Scientist: The target is a nucleotide-binding universal stress protein of the UspA family, from Roseobacteraceae: MYKKILIALAPDQMDAAAELKAAARALADEGASILALSVIEIVPSYIEFQVPSSIYEMPREDVERRLEEALSDSPDILRRVEVGNPAATIRHVQETEGCDVVVLRSHSPALKDWVLGTTAGRVVRDVNCSIHVLR

The starting binder is a nanobody: QVQLQESGGGLVQAGGSLRLSCAASGTFFRIDIMGWYRQAPGKEREFVAAILRFGYAWYADSVKGRFTISRDNAKNTVYLQMNSLKPEDTAVYYCAVSALGIDDGEWHLYWGQGTQVTVSS

In silico complex, binder last:
Amino acid sequence: MYKKILIALAPDQMDAAAELKAAARALADEGASILALSVIEIVPSYIEFQVPSSIYEMPREDVERRLEEALSDSPDILRRVEVGNPAATIRHVQETEGCDVVVLRSHSPALKDWVLGTTAGRVVRDVNCSIHVLR
Amino acid sequence: QVQLQESGGGLVQAGGSLRLSCAASGTFFRIDIMGWYRQAPGKEREFVAAILRFGYAWYADSVKGRFTISRDNAKNTVYLQMNSLKPEDTAVYYCAVSALGIDDGEWHLYWGQGTQVTVSS
Repeated sequence: MYKKILIALAPDQMDAAAELKAAARALADEGASILALSVIEIVPSYIEFQVPSSIYEMPREDVERRLEEALSDSPDILRRVEVGNPAATIRHVQETEGCDVVVLRSHSPALKDWVLGTTAGRVVRDVNCSIHVLR
Repeated sequence: QVQLQESGGGLVQAGGSLRLSCAASGTFFRIDIMGWYRQAPGKEREFVAAILRFGYAWYADSVKGRFTISRDNAKNTVYLQMNSLKPEDTAVYYCAVSALGIDDGEWHLYWGQGTQVTVSS
């Protein structure tokens, strides 16, 4: 059982919120805190698409709203939206918040392959706590 | 390797409309930004439009208000709805995607073969 649980919920995986929440609840000690983190991924500027620097401001507000809606029945779960590299941001938040387990989905529902998603694979290698991976 | 299959190009009268599609497939990659470039004869390839995984889009000034980009993440397919076409829109249109390689952790840019759009006056 864990005392400080981090749910990593990608902006395109809000439909998985119920499953991830249930997994976090099952892992929680009495009085555990649960933090839901959604990371908006920045693609590096060296990729040629003329990405405007302001393009990520609009997704933040929208993802905040979607996360609030997805967790509306769980006011005890803290919400956080960040912009950055997903795996690095998850590690940073896990370390700074002192989370003892990270709960995440291995890949988008739109993907049918057997391979861990890049975020999940990097989180497994990089974090220094337990990881619970949903398929 | 990401493979891109474009469709929907053709000949159209000025003021007309076309819808381009590009389906992306591959393993060991996560596709993120999808977009379109175009190249007219004798000119440099130029950016047209792109869209984030989350649906937020941006456009070159020359097409803003006339073109709309969209995507279907379940199918890894990007669309370009081109309205109020002008002769200066005549070009080969290239699909492009940015994808994160699962095995190397690096971002890659992939290009389609191109589809011809011809707008007659």

What is the site like?

Colleague: It centres on target Ile40 to Arg66, where a strand leads into a largely hydrophobic loop and then helical segments, with acidic Glu41 and Glu48 along the way. Target Pro11, Asp12 and parts of Pro109 to Thr119 complete it. All structures and outcomes here are computed predictions, not measurements. Numbering runs sequentially along each chain, with no antibody scheme, and residues are the binder's unless I assign them to the target.

Scientist: What does F54G in CDR2 do, together with V97F in CDR3?

Colleague: The variant ranks lower than the starting design, which stays the parent. One edit removes an aromatic ring and the other adds one, but neither design is placed reliably on the target, so contacts offer no explanation.

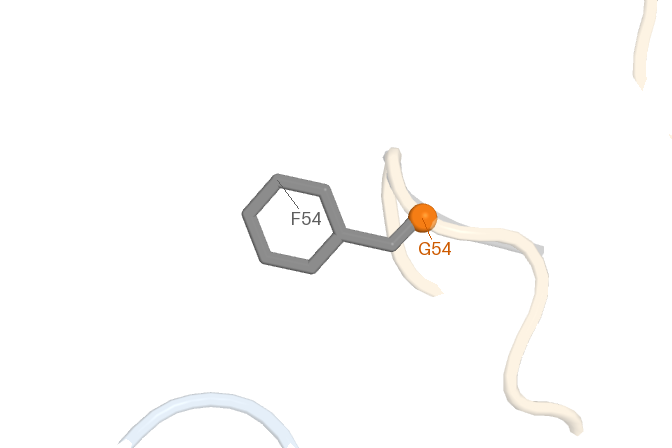
F54G, with the old binder overlaid on the new pose, has the old side chain in gray and the new residue in orange, while target residues, blue in close-ups, are too distant to appear. Only one of the repeated predictions is pictured each time, with dashes for its possible hydrogen bonds; the discussion ignores those that don't recur across predictions.

Scientist: How about R30F, A57S and S98L, one in each CDR?

Colleague: That combination is expected to hurt. It makes the loops more hydrophobic overall, yet no definite binding mode emerges.

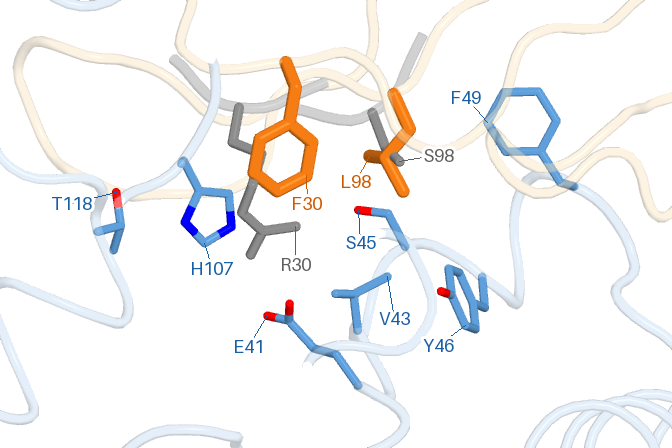
S98L and R30F are shown with target residues including Glu41, Val43, Tyr46 and Phe49.

Scientist: And S98L with F54N and, in CDR3, I102P?

Colleague: It comes out behind the parent. Asparagine replaces a ring with an amide and proline restricts the backbone, but the placement remains too uncertain to interpret.

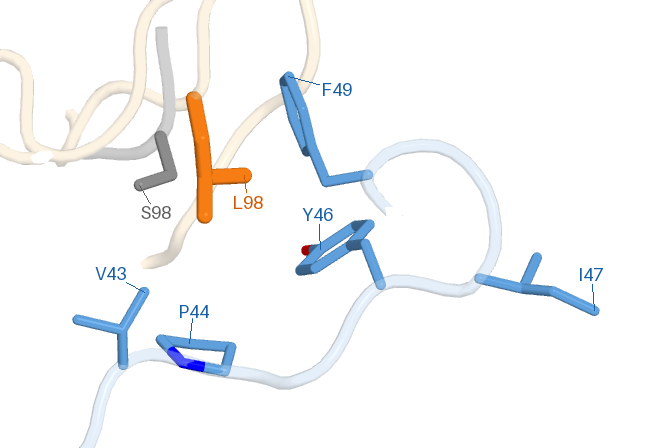
S98L is shown with target Val43, Pro44, Tyr46, Ile47 and Phe49.

Scientist: What about F29Y and D32N in CDR1?

Colleague: This variant ranks far higher and becomes the parent. The nanobody now has a defined pose. Tyr29 rests against target Thr118, while Asn32 hydrogen-bonds to the backbone of target Glu41 and packs against target Val43. An amide can donate a hydrogen bond where a charged aspartate cannot, and it avoids repelling a nearby glutamate. That may explain the gain, though the edits arrive together and neither can take sole credit.

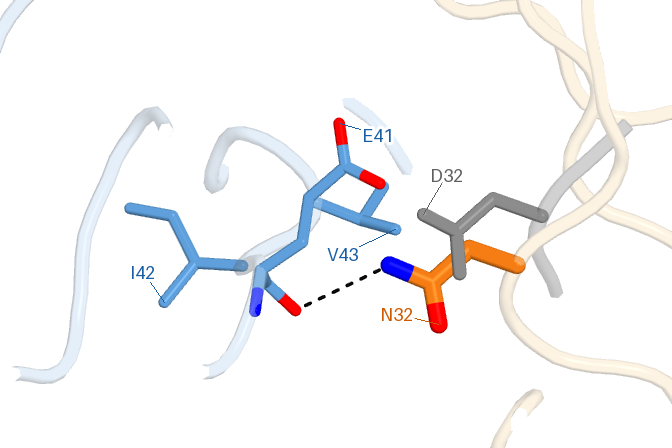
D32N is shown with target Glu41, Ile42 and Val43.

Scientist: What happens with G35F, at the end of CDR1?

Colleague: It is predicted to improve binding and is carried forward. Gly35 only grazes target Phe49, and Phe35 only grazes target Val51, so the benefit may be indirect. Tyr29 gains packing with target Leu116, and Phe54 reaches target Val63 and forms a backbone hydrogen bond to target Arg66. Meanwhile Ile33 leaves target Phe49 and Leu52 leaves target Ile55, as though the added bulk reseats the binder.

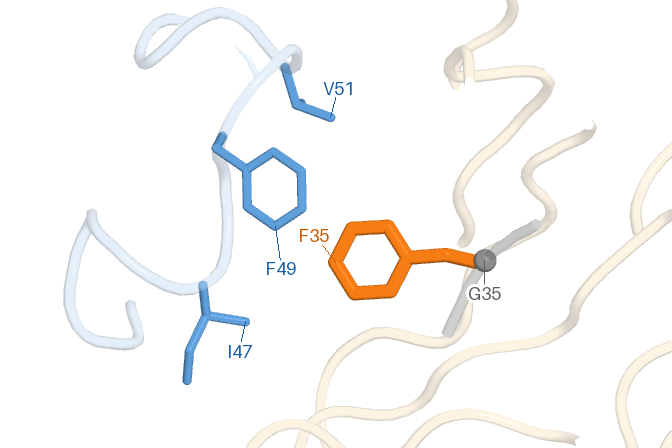
G35F appears with target Ile47, Phe49 and Val51.

Scientist: How does S98N in CDR3 fare?

Colleague: It ranks lower. Asn98 packs against target Val43, which serine hardly reaches, but Trp58 loses target Met58. A closer fit locally may come at a cost in another loop.

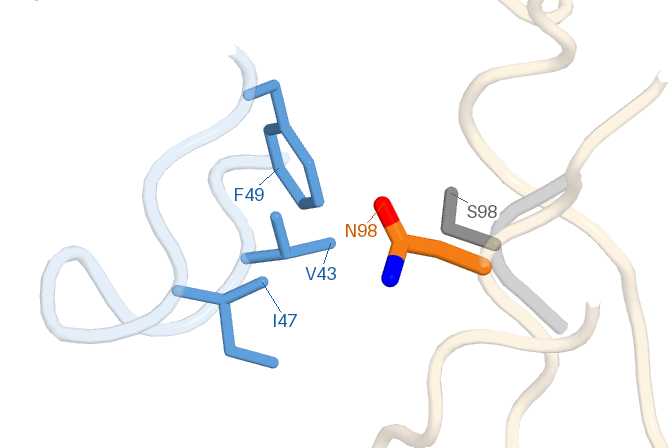
S98N appears with target Val43, Ile47 and Phe49.

Scientist: And if S98N is paired with F54Y?

Colleague: The pair comes out behind. Phe54 nestles among target Pro11, Asp12, Ile40, Pro59, Val63 and Arg66. Tyr54 keeps the backbone bond to target Arg66 and bonds to the backbone of target Glu41, but its packing shrinks to target Pro11 and Ile40. Asn98 meets target Val43 and Ile47, and Arg53 gains a salt bridge to target Glu41. Accommodating the hydroxyl may displace the ring, although S98N also ranks lower alone.

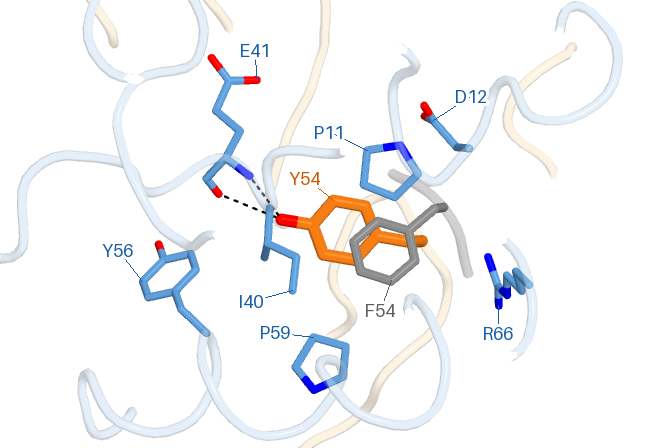
F54Y is shown with target residues including Pro11, Ile40, Glu41 and Arg66.

Scientist: What of N32D, with W58I in CDR2?

Colleague: They are predicted to impair binding severely. The parent's Asn32 bonds to the backbone of target Glu41, and its Trp58 covers target Ile55 and Met58. With aspartate restored and the broad ring gone, no dependable pose remains. This fits a role for Asn32, but W58I could also be responsible.

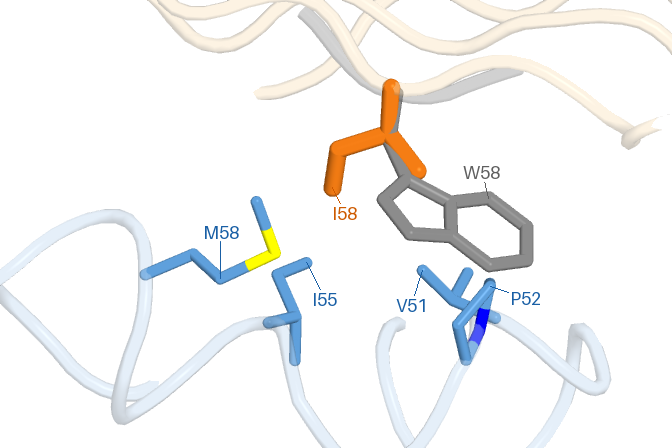
W58I is shown with target Val51, Pro52, Ile55 and Met58.

Scientist: Suppose F54Y and S98N are joined by G105R in CDR3.

Colleague: That variant ranks far lower than the parent. Gly105 just brushes target Arg122, and with arginine added to the earlier pair, the binder has no clear placement. A long cationic side chain in place of flexible glycine seems poorly tolerated in this combination, but there are no trustworthy contacts to show why.

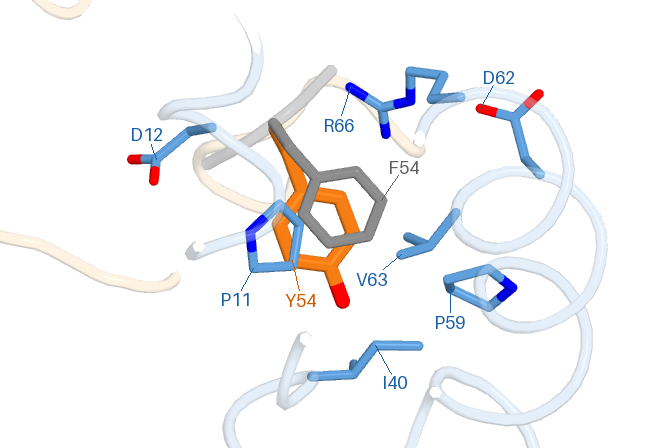
F54Y appears with target residues including Pro11, Ile40, Pro59 and Val63.

Scientist: What about S98N, G105R and L109K, all in CDR3?

Colleague: Together they come out ahead, giving the new parent. Leu109 lies against target Ile47 and Phe49, whereas Lys109 forms a salt bridge with target Glu48. Asn98 hydrogen-bonds to that same glutamate and packs against target Val43. Arg105 bonds to the backbone of target Leu116 and lies along target Thr118. Ile33, Phe35 and Trp107 gain packing, while Phe47 and Trp58 lose some.

S98N and G105R both occur in lower-ranking variants, so context seems to matter. Lysine may organize a polar network around target Glu48 that gives Asn98 a partner, though no variant isolates L109K.

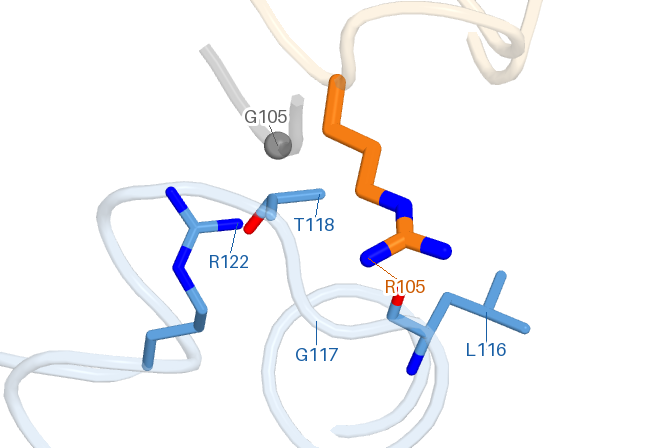
G105R is shown with target Leu116, Gly117, Thr118 and Arg122.

Scientist: What does E106W do in that loop?

Colleague: It is expected to hurt considerably. Glu106 hydrogen-bonds to target Tyr46 and Thr119, linking separate stretches of the site. Tryptophan cannot accept bonds as a carboxylate does, and it merely skims target Tyr46. Neighbouring Arg105 also loses its bond to target Leu116, and new packing elsewhere apparently fails to compensate.

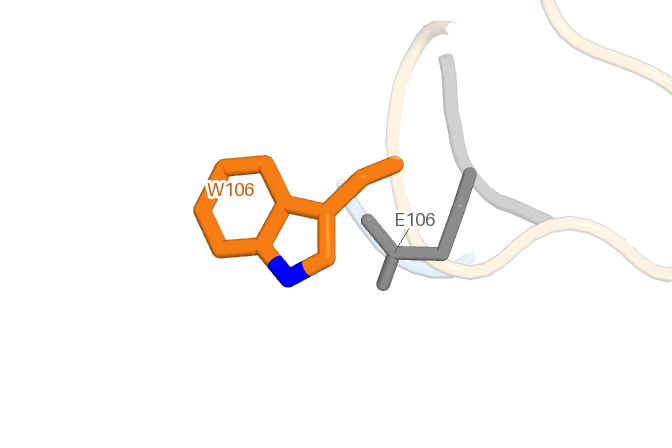
E106W is shown with the old binder overlaid on the new pose and no target residue near enough to draw.

Scientist: And I33Y, back in CDR1?

Colleague: It falls far behind in the prediction. Ile33 fits among target Val43, Val51 and Tyr56. Tyrosine keeps target Val43 but exchanges the others for target Ile55. Phe35 and Phe47 gain packing, yet Glu106 loses its bond to target Tyr46 and Trp107 leaves target Ile47. The patch probably suits a compact aliphatic group better than a long, polar-tipped ring.

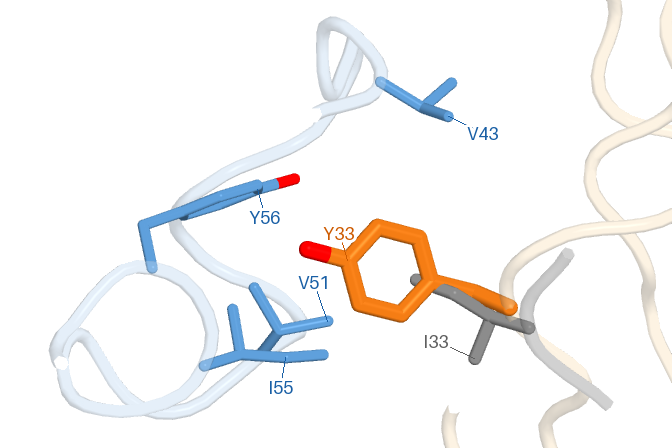
I33Y appears with target Val43, Val51, Ile55 and Tyr56.

Scientist: How do N98L and E106D compare with the parent?

Colleague: They rank much lower. Leu98 packs against target Val43 and Ile47 but cannot hydrogen-bond to target Glu48. Asp106 holds target Tyr46 and loses target Thr119, plausibly because it is shorter. The bond from Asn32 to target Glu41 disappears too. Either edit could account for the drop.

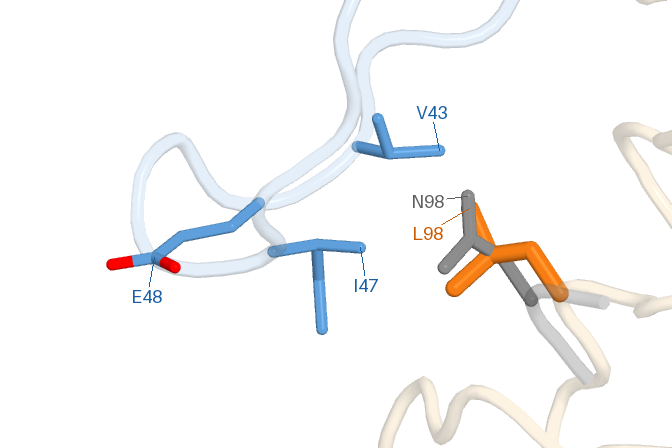
N98L is shown with target Val43, Ile47 and Glu48.

Scientist: What about E106T alone?

Colleague: It is predicted to impair binding greatly. Threonine scarcely reaches target Tyr46, and the hydrogen bonds to that residue and target Thr119 vanish. With other contacts unchanged, this is the cleanest sign that glutamate's reach and carboxylate matter here.

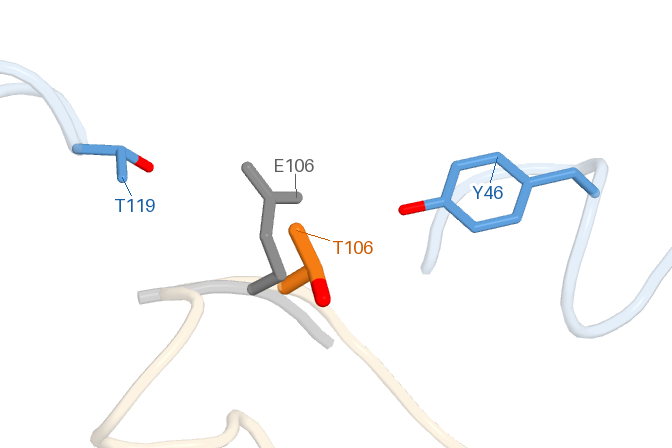
E106T is shown with target Tyr46 and Thr119.

Scientist: What follows from N32R, F54S and L100I, across the three CDRs?

Colleague: The variant ranks far lower, and its position on the target becomes uncertain. Arginine replaces the small amide bonded to target Glu41, and serine removes the well-packed Phe54 ring. Leu100 has only glancing contact with target Asp113 and Thr118, so the other edits are likelier causes, but their effects cannot be separated.

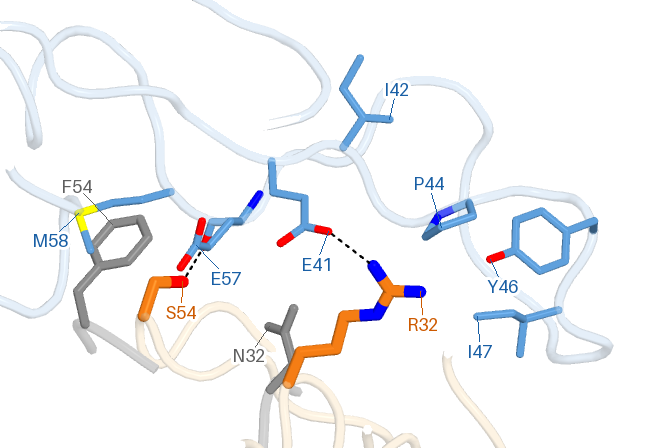
F54S and N32R appear with target residues including Glu41, Ile42, Tyr46 and Met58.

Scientist: And F35Y with W58A?

Colleague: That pair is expected to hurt. Tyr35 keeps the packing against target Val51 and hydrogen-bonds to target Glu48, but Asn98 loses its own bond to that glutamate. Ala58 retains little of tryptophan's contact with target Ile55, and Glu106 loses its bond to target Tyr46. The new hydroxyl may simply displace an existing partner, while alanine gives up hydrophobic surface.

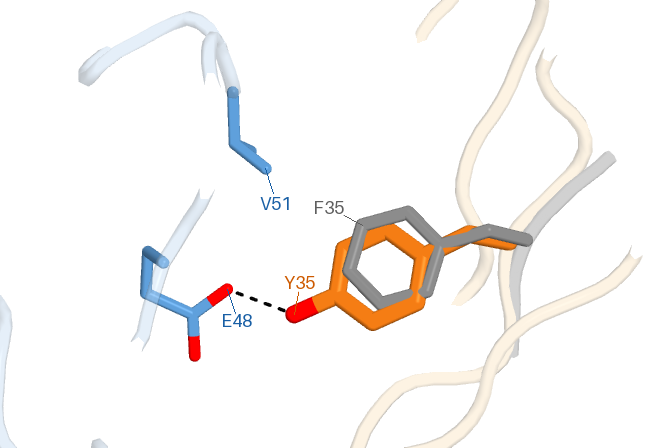
F35Y is shown with target Glu48 and Val51.

Scientist: How does L52I in CDR2 turn out?

Colleague: It comes out far behind. Leu52 is only just in contact with target Pro59, while Ile52 packs against target Ile55 and Pro59. However, Arg53 loses its packing with target Asp12, and Phe54 its backbone bond to target Arg66. Branching closer to the backbone may shift the loop, costing the neighbours more than the position gains.

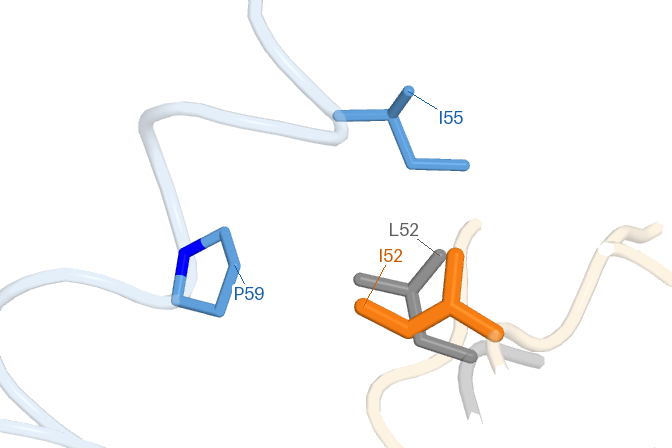
L52I appears with target Ile55 and Pro59.

Scientist: What does K109R do in CDR3?

Colleague: It ranks lower. Arginine preserves the salt bridge to target Glu48 and bonds to the backbone of target Ile47, while framework Tyr37 and Arg45 gain contacts. Yet lysine's packing against target Glu48 is gone, and Ile33, Phe35 and Phe54 lose target Val43, Glu48 and Ile40, respectively. The broader charged group may draw the binder away from its closer fit.

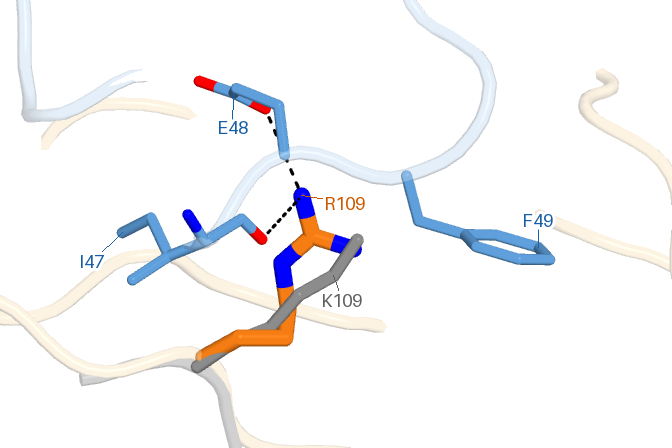
K109R is shown with target Ile47, Glu48 and Phe49.

Scientist: Which design is best overall?

Colleague: The parent carrying F29Y, D32N, G35F, S98N, G105R and L109K, which ranks far higher than the start and has a confidently predicted interface: QVQLQESGGGLVQAGGSLRLSCAASGTFYRINIMFWYRQAPGKEREFVAAILRFGYAWYADSVKGRFTISRDNAKNTVYLQMNSLKPEDTAVYYCAVNALGIDDREWHKYWGQGTQVTVSS

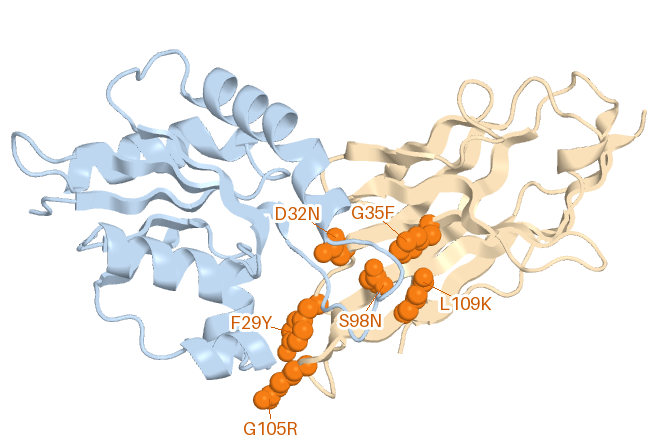
The whole complex shows the target in pale blue and the binder in pale orange, with side chains that differ from the start as orange spheres.

Scientist: So what does this target want from a binder?

Colleague: The predictions favor closely fitted hydrophobic packing joined to well-placed polar groups. Compact Ile33 sits among target Val43, Val51 and Tyr56, and the Phe54 ring lies between target Pro11, Ile40 and the Pro59 to Arg66 segment. Aromatic Tyr29, Phe35, Tyr56, Trp58 and Trp107 extend the packing.

The target's acids are met by amides and positive charges: Asn32 at the backbone of target Glu41, Asn98 together with Lys109 at target Glu48, Arg30 at target Glu41 and Asp113, and Arg53 at target Asp12. Arg105 reaches the backbone of target Leu116, and position 106 favors glutamate, long enough to span target Tyr46 and Thr119.

The predictions disfavor tyrosine at 33, isoleucine at 52, arginine at 109, and tryptophan or threonine at 106. Variants replacing Asn32, Phe54 or Trp58 also rank lower, though always with other edits present. Even a conservative edit that adds contacts is expected to hurt when it disturbs those already supporting the interface.